# A minibinder against the methyltransferase RsmD

The target is the bacterial 16S rRNA (guanine(966)-N(2))-methyltransferase RsmD.

Target sequence: MIRISGGIAKGRKIKALDTMSTRPTLSRVKTSLFDMLYDRIQDAVILDLYSGTGNIGIEALSRGAKRVVFVENNVIQARLIKENLTIVNFLEHAEIITLNVFEAIQRLDKKRTFDIIYLAPPFLKGLVCPTIEAISKSSLLSTCGLVGVEHHKKEDVLPLVKGFSATDTLALTKQRRYGDIVISFYENKCN

Starting binder sequence: FDEDYVKAYLKYYGKMKSAKSKEEAEKVFEEYKKAIKEEGFEDDEEVQSHFYALKYMVRRYAKR

The two are predicted to dock like this:
Amino acid sequence: MIRISGGIAKGRKIKALDTMSTRPTLSRVKTSLFDMLYDRIQDAVILDLYSGTGNIGIEALSRGAKRVVFVENNVIQARLIKENLTIVNFLEHAEIITLNVFEAIQRLDKKRTFDIIYLAPPFLKGLVCPTIEAISKSSLLSTCGLVGVEHHKKEDVLPLVKGFSATDTLALTKQRRYGDIVISFYENKCN
Amino acid sequence: FDEDYVKAYLKYYGKMKSAKSKEEAEKVFEEYKKAIKEEGFEDDEEVQSHFYALKYMVRRYAKR
Repeated sequence: MIRISGGIAKGRKIKALDTMSTRPTLSRVKTSLFDMLYDRIQDAVILDLYSGTGNIGIEALSRGAKRVVFVENNVIQARLIKENLTIVNFLEHAEIITLNVFEAIQRLDKKRTFDIIYLAPPFLKGLVCPTIEAISKSSLLSTCGLVGVEHHKKEDVLPLVKGFSATDTLALTKQRRYGDIVISFYENKCN
Repeated sequence: FDEDYVKAYLKYYGKMKSAKSKEEAEKVFEEYKKAIKEEGFEDDEEVQSHFYALKYMVRRYAKR
């Protein structure tokens, strides 16, 4: 079970899978993440990539996000996202896409934009940089949008990730480390 | 996944990033597809993300 830590659903519990569920120490990472996102969440349209059971996206909805699109390729986990959204009564503010992340990005490209894109790919599987690059090569991120990345400290991230033109560059603006886990933020160049 | 497969995938990812044309990128992708087929991984669900990551990179040349 995972506890919602803030917002209108604070204290509500959502289901998790035993083998890949949240550990007690990981709740500090979520709390710190949302402290860093505080002024960005209200009314935001959010893309939650590699969503798992929906922990991050559901927390965002509780804290005032307007809408979350969840992308999770695993059918069992995607079904659990729907159950969790139902438990906390956020189903009407959500969309669930049961596709591989890269196919989902292609499907959404030129059709949707997001104020925040969050990704938590499996650790040490070489998916961090390819996912950030796919985002930078798409129209998914709004002009002043933010990309948040949860990754292992051994997974290198680039200070700049170029889009299709020199002006479509995502820049690494912030990192925060919690033992072996790092949260990194990329921002679109915004005047 | 073991570390050896992830290392091999990252080598193909690096080659894909360095590709100068769509034709070169397609060649790298075909080499990757042959490698995962020979290892029996072509239908492996966990390999799927790596497959689609490389496929997405090939497609980016269609926008040029």

All structures here are computer models, and the effects on binding are predicted from them rather than measured.

## Helices 1 and 3 and the chain ends

The first variant combines Tyr9Val, His50Arg, Tyr56Phe and Arg59Tyr in the binder. Tyr9 rests on the target's Gly126, while His50 hydrogen-bonds to the target backbone at Lys125 and lies against Leu127. Tyr56 sits among the target's Phe102, Ile105, Gln106 and Ala134, and Arg59 engages target Glu103 and Gln106.

Predicted binding goes down. The variant cannot be placed reliably on the target, and no single swap can be blamed.

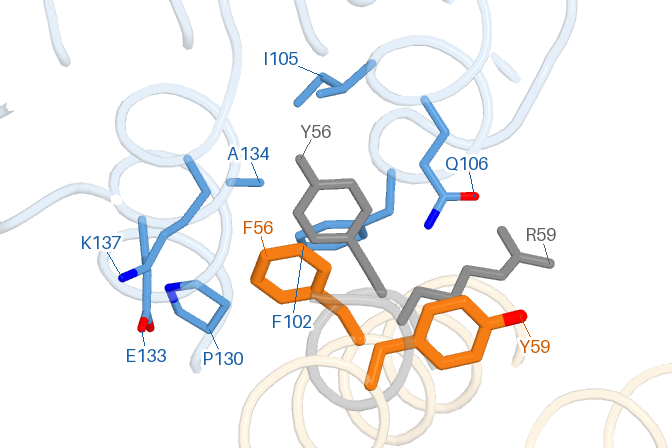
Tyr56Phe and Arg59Tyr near target Phe102, Ile105, Gln106 and Ala134, with old side chains gray, new ones orange and target residues blue. In every panel, a dashed line is a polar contact in that particular model; the text counts only contacts that most of the models share.

Again from the starting design come Phe1Trp, Lys55Arg, Met57Glu and Lys63Glu. Phe1 leans on target Lys125, Lys55 has no lasting partner, Met57 grazes target Glu133, and Lys63 sits near the like-charged target Lys110.

The set is computed to be unfavorable. Reversing the charge at 63 looks sensible on paper, but without a dependable model we cannot tell what it does.

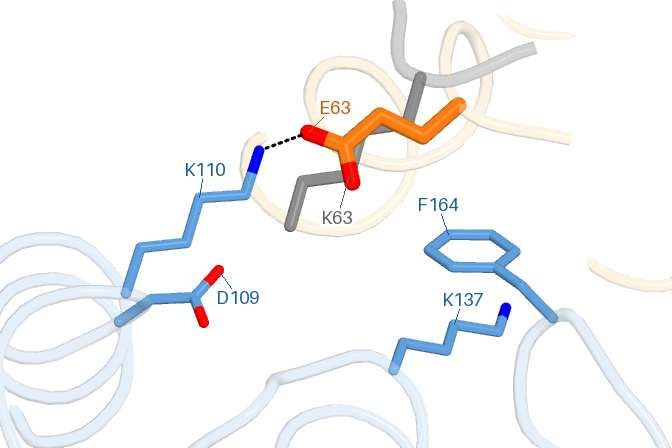
Lys63Glu beside target Asp109, Lys110, Lys137 and Phe164.

Arg64Val changes the binder's C-terminal residue, which touches the target's Phe164 and brings a positive charge close to its Lys137.

The swap seems to leave predicted affinity intact and is not kept. The placement is uncertain, but relief of repulsion may offset the loss of a long side chain.

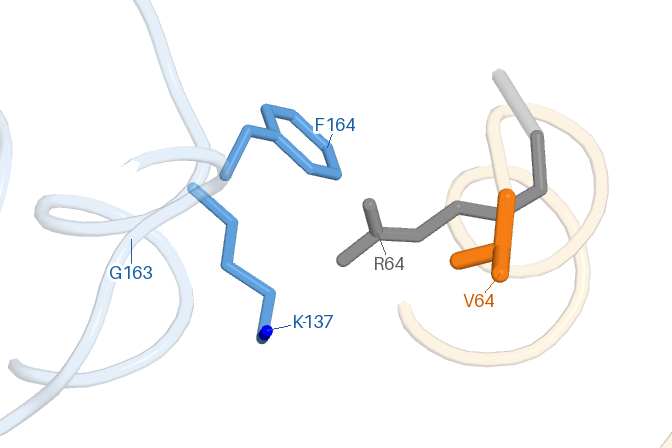
Arg64Val near target Lys137, Gly163 and Phe164.

Tyr13His puts a smaller ring on helix 1, where the tyrosine covers the target's Cys129 and Pro130 and hydrogen-bonds to its Glu133.

Modelled binding drops. No trustworthy complex emerges, though histidine plausibly lacks the reach to cover the proline and meet the glutamate together.

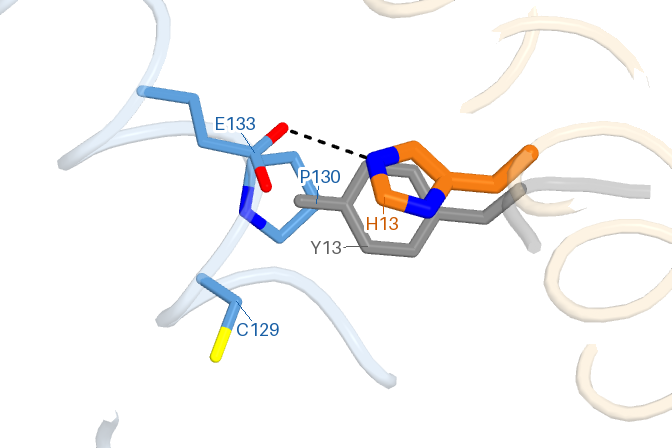
Tyr13His facing target Cys129, Pro130 and Glu133.

The next variant carries Tyr9Ala, Tyr52Leu, Tyr56Gln and Arg60Tyr. Tyr9 touches target Gly126, Tyr52 lies over target Asn100 and Glu103, Tyr56 occupies the patch around target Phe102, and Arg60 contacts target Phe164.

The prediction is unfavorable, with no well-defined binding mode. Removing several rings from the binding face probably costs packing, but the effects cannot be separated.

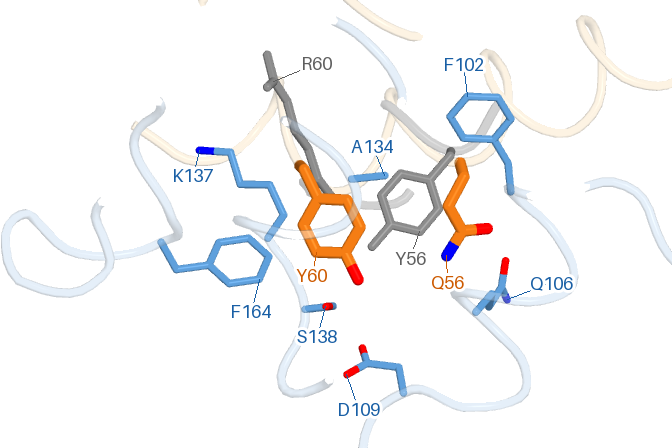
Tyr56Gln and Arg60Tyr, laid onto the earlier design's pose, near target Phe102, Gln106, Asp109, Ala134 and Phe164.

Leu10Arg and Tyr13Pro both fall in helix 1. Leu10 only brushes target Gly126, whereas Tyr13 engages target Cys129, Pro130 and Glu133.

The pair appears to diminish predicted affinity, and the geometry is unresolved. Proline offers neither an aromatic face nor a hydroxyl and tends to disrupt helices, so it is a natural suspect, although the arginine may contribute.

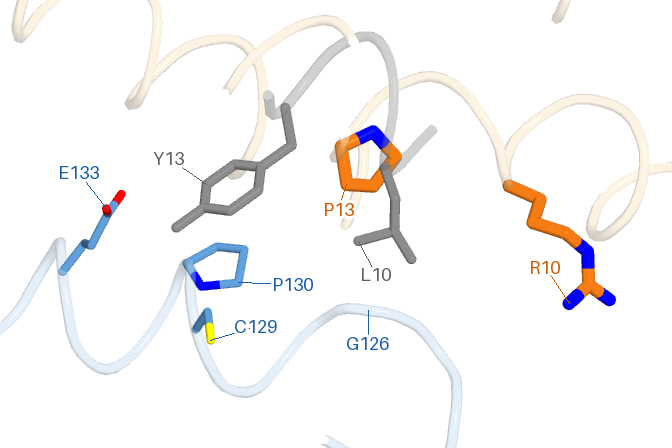
Tyr13Pro and Leu10Arg near target Gly126, Cys129, Pro130 and Glu133.

Arg64Met replaces the arginine beside target Lys137 and Phe164 with a long, neutral side chain.

Computed binding stays about where it was, so the starting sequence remains the best design so far. This model is also uncertain, but the similar results for valine and methionine suggest that position 64 matters little.

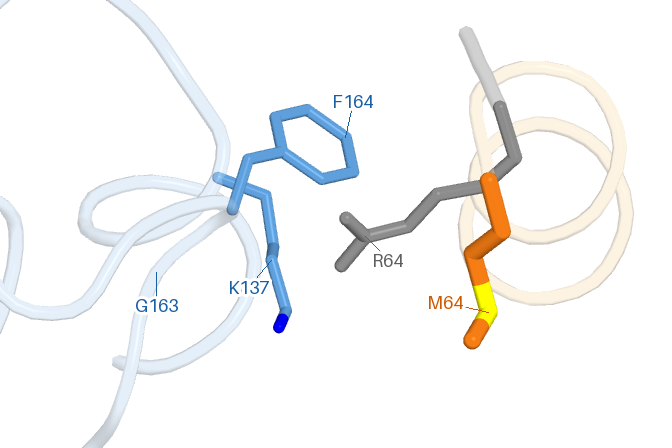
Arg64Met beside target Lys137, Gly163 and Phe164.

## The Phe102 patch and the interface rim

Tyr56Phe now comes alone. Besides packing among the target's Phe102, Ile105, Gln106 and Ala134, the tyrosine hydrogen-bonds to the backbone of that alanine.

The swap is predicted to be favorable, and this becomes the best design so far. Phe56 keeps the same packing partners without the hydrogen bond. The binder's Arg60 takes over from Arg59 in bonding to target Gln106, and its Tyr9 eases away from target Gly126. In this largely nonpolar patch, burying the hydroxyl probably costs more than its bond repays. The same swap was in the first variant, where its companions apparently masked the benefit.

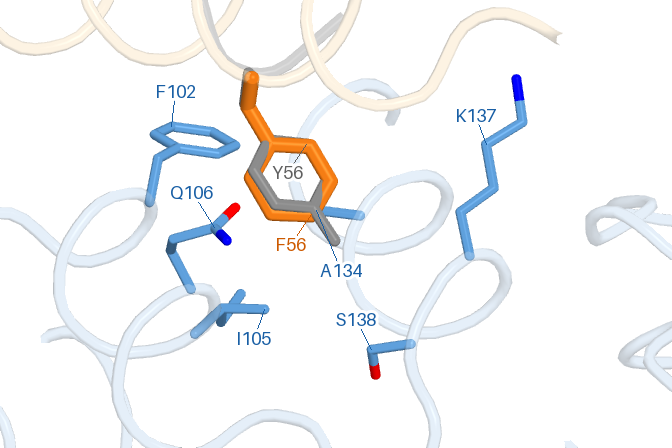
Tyr56Phe among target Phe102, Ile105, Gln106 and Ala134.

On that background, Asp2Tyr changes a residue in the binder's N-terminal loop that has no persistent target contact.

Predicted binding falls, and the swap is set aside. Tyr2 finds no partner either, while the hydrogen bond to target Gln106 passes back from binder Arg60 to Arg59. These contacts do not clearly explain the loss.

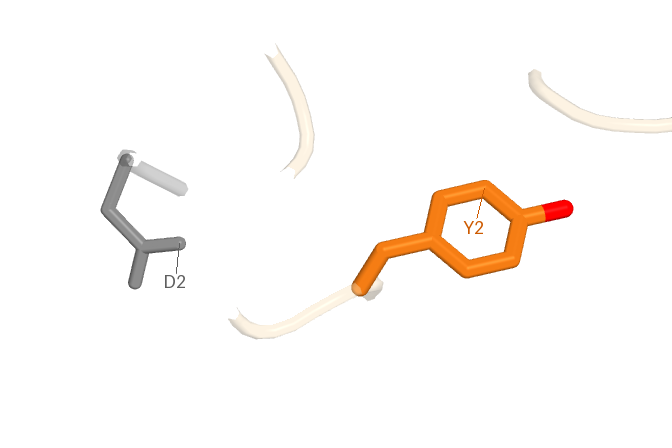
Asp2Tyr, with the old binder laid onto the new pose and no target residue close enough to draw.

Glu46Lys, Gln48Glu, Ala53Thr and Arg60Met run along helix 3. Glu46 forms a salt bridge with target Lys125, Gln48 skims target Asn100, and Ala53 sits against target Phe102. Arg60 pairs with the target's Asp109, touches its Phe164, and hydrogen-bonds to its Gln106 and Lys137 backbone.

This set is computed to be strongly unfavorable and gives no reliable complex. Likely contributors are the lost charge pairs, a lysine facing a lysine, and a branched threonine crowding target Phe102, though none is tested alone.

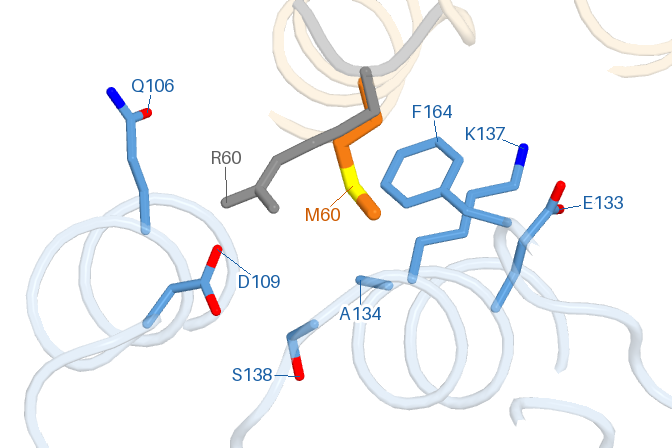
Arg60Met near target Gln106, Asp109, Lys137 and Phe164.

## Around the target's Pro130 and Lys125

Tyr9Phe removes the hydroxyl from a helix 1 ring that now makes only glancing contact with target Gly126 and Pro130.

It seems to enhance predicted affinity greatly and joins Phe56 in the best design so far. Phe9 settles against target Pro130. Proline makes a good nonpolar partner for an aromatic face, and without a hydroxyl to keep solvated the ring can presumably sit closer.

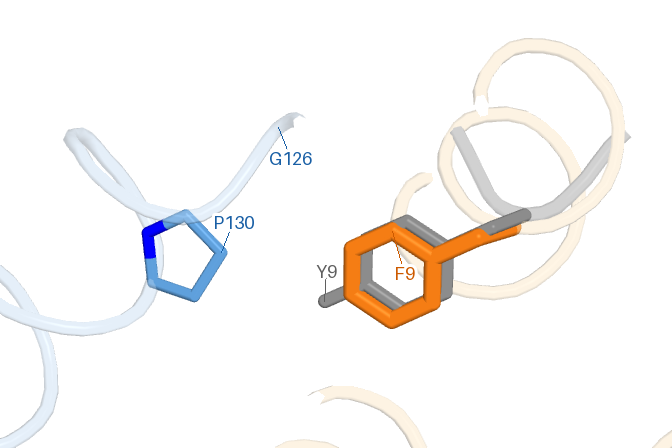
Tyr9Phe beside target Gly126 and Pro130.

Asp2Tyr returns, this time with Val6Thr. Asp2 still has no regular partner, and Val6 lies against target Lys125.

Modelled binding goes up, and both swaps are carried forward. Thr6 stays on that lysine, Tyr2 remains free, and the binder's Phe1 loses its contact with the lysine. Threonine keeps valine's shape while adding polarity, which may suit a charged neighbor. Since Asp2Tyr alone fared worse, it is tempting to credit Thr6, but the background has changed and Val6Thr is never isolated.

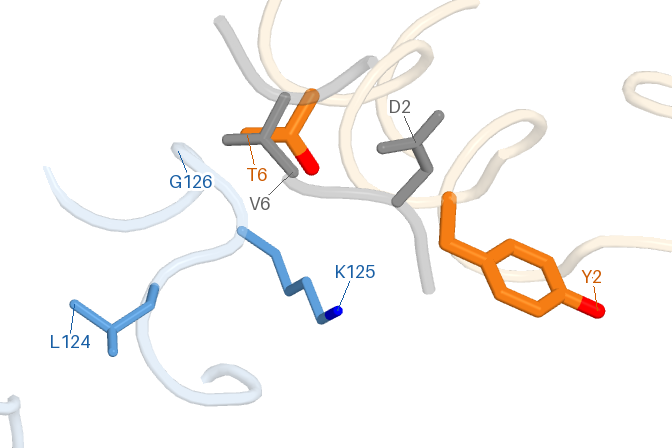
Val6Thr and Asp2Tyr with target Leu124, Lys125 and Gly126.

Tyr13Arg comes with Ala62Val. Tyr13 rests on target Pro130 and hydrogen-bonds to target Glu133, while Ala62 makes no consistent contact.

The predicted effect is unfavorable, and neither swap is kept. Yet the contacts look reasonable: Arg13 stays on the proline and forms a salt bridge with the glutamate, and Val62 reaches target Phe164. The binder's Tyr2 and Tyr5 pick up target Leu124 and Lys125, although its Phe56 slips off target Gln106. Perhaps a salt bridge cannot make up for an aromatic ring on the proline, but the valine could also be responsible.

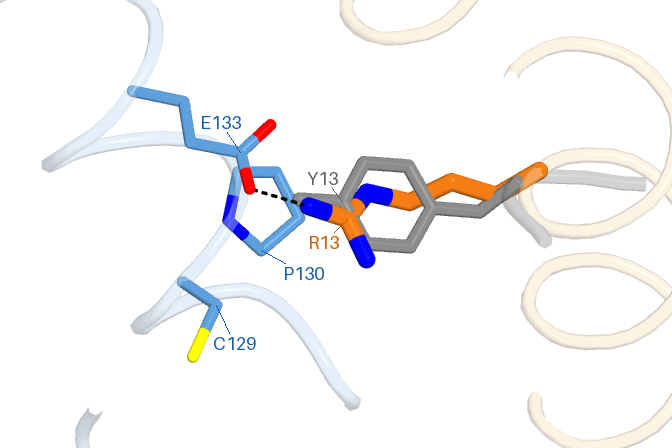
Tyr13Arg facing target Cys129, Pro130 and Glu133.

The next variant combines Phe1Ser, Glu3Asp, Glu46Ile and Arg60Lys. Phe1 and Glu3 have no stable partners, Glu46 pairs with target Lys125, and Arg60 engages target Gln106, Asp109, Lys137 and Phe164.

Computed binding rises, making this the best design so far. Ser1 stays free, Asp3 takes over the salt bridge to target Lys125, and Ile46 packs against that lysine and target Pro122. Lys60 gives up the arginine's hydrogen bonds but keeps target Asp109 and Phe164. The binder's Tyr2 now touches target Leu124 and its Tyr5 hydrogen-bonds to target Lys125, while its Glu45 approaches the like-charged target Glu72.

One reading is that target Lys125 now has nonpolar cover for its stem as well as polar partners for its tip. The gain, however, belongs to the whole set.

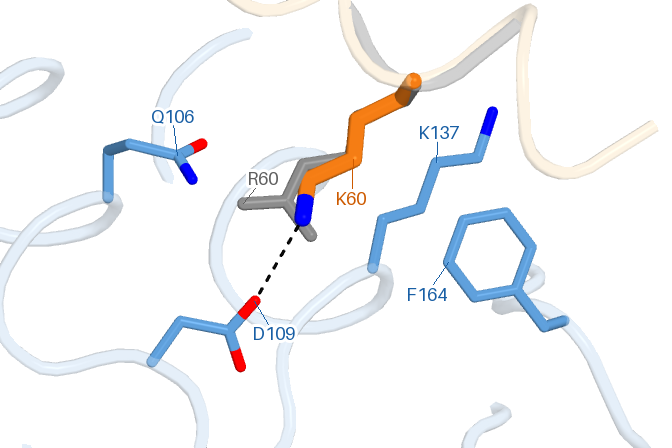
Arg60Lys near target Gln106, Asp109, Lys137 and Phe164.

## The Asn100 edge and helix 2

Tyr52Ala trims away a helix 3 ring that lies across target Asn100, Phe102 and Glu103.

Predicted affinity appears essentially intact, and the design keeps its tyrosine. Ala52 still touches target Asn100 and Phe102 and loses only Glu103, suggesting that the ring adds little overall.

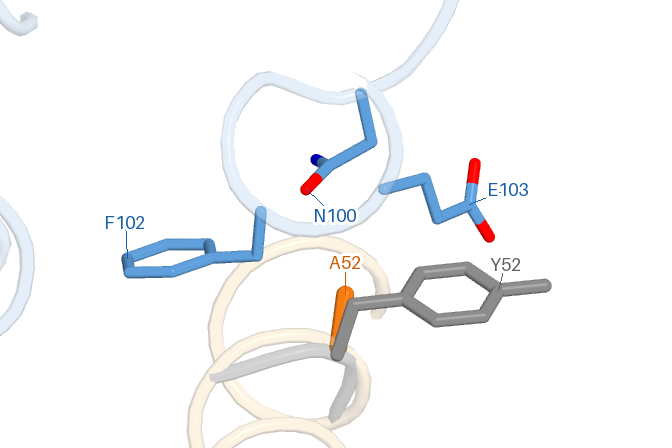
Tyr52Ala over target Asn100, Phe102 and Glu103.

Ala35Glu adds a charge to helix 2, at a position that does not engage the target.

The calculation shows no appreciable effect, and the swap is not adopted. Glu35 makes no target contact either, which probably explains the indifference.

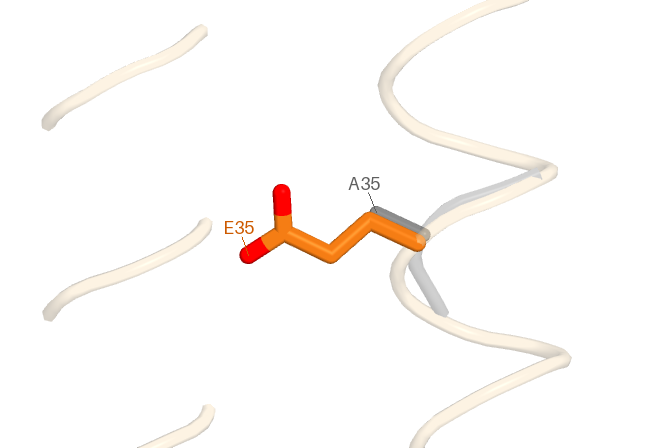
Ala35Glu, with no target residue near enough to show.

Tyr52Asn places a short amide where the tyrosine covers target Asn100, Phe102 and Glu103.

Predicted binding falls sharply, and the binder can no longer be placed with confidence. Losing the ring is unlikely to be the whole cause, because alanine is tolerated. Asparagine is a poor helix former and would put a polar group beside the target's Phe102, and either could matter.

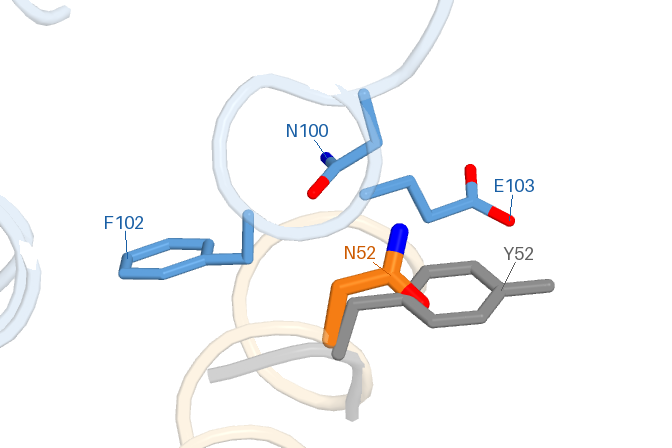
Tyr52Asn, laid onto the earlier design's pose, near target Asn100, Phe102 and Glu103.

## The whole interface

The overall best design carries Phe1Ser, Asp2Tyr, Glu3Asp, Val6Thr, Tyr9Phe, Glu46Ile, Tyr56Phe and Arg60Lys. It is predicted to bind far better than the start, and its interface is modelled with confidence.

Final binder sequence: SYDDYTKAFLKYYGKMKSAKSKEEAEKVFEEYKKAIKEEGFEDDEIVQSHFYALKFMVRKYAKR

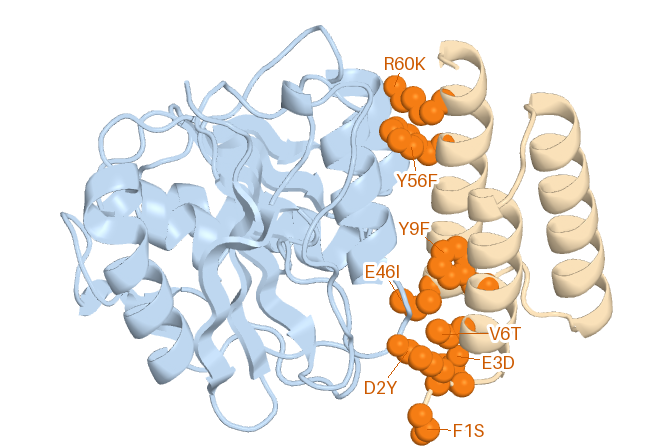
The final complex, with the target pale blue, the binder pale orange and side chains that differ from the start as orange spheres.

The predictions most clearly favor phenylalanine over tyrosine at two binder positions: 9, against target Pro130, and 56, among target Phe102, Ile105, Gln106 and Ala134. At position 13, where the hydroxyl can reach target Glu133, every variant that replaces tyrosine fares worse.

Evidence for the rim comes from combined swaps. Around target Lys125, the favored design uses Asp3, Tyr5, Thr6 and Ile46, mixing polar partners with nonpolar packing, and it keeps a positive charge at 60 opposite target Asp109. Binder Ser49 and His50 lie on target Leu127, and the small Ala53 on target Phe102, though none is probed alone. Position 52 accepts tyrosine or alanine, and positions 35 and 64 tolerate the swaps tried.

The predictions argue against asparagine at 52 and histidine at 13. More tentatively, they disfavor proline within helix 1, losing the rings at 9 and 56, and removing the charged partners of the target's Lys125 and Asp109.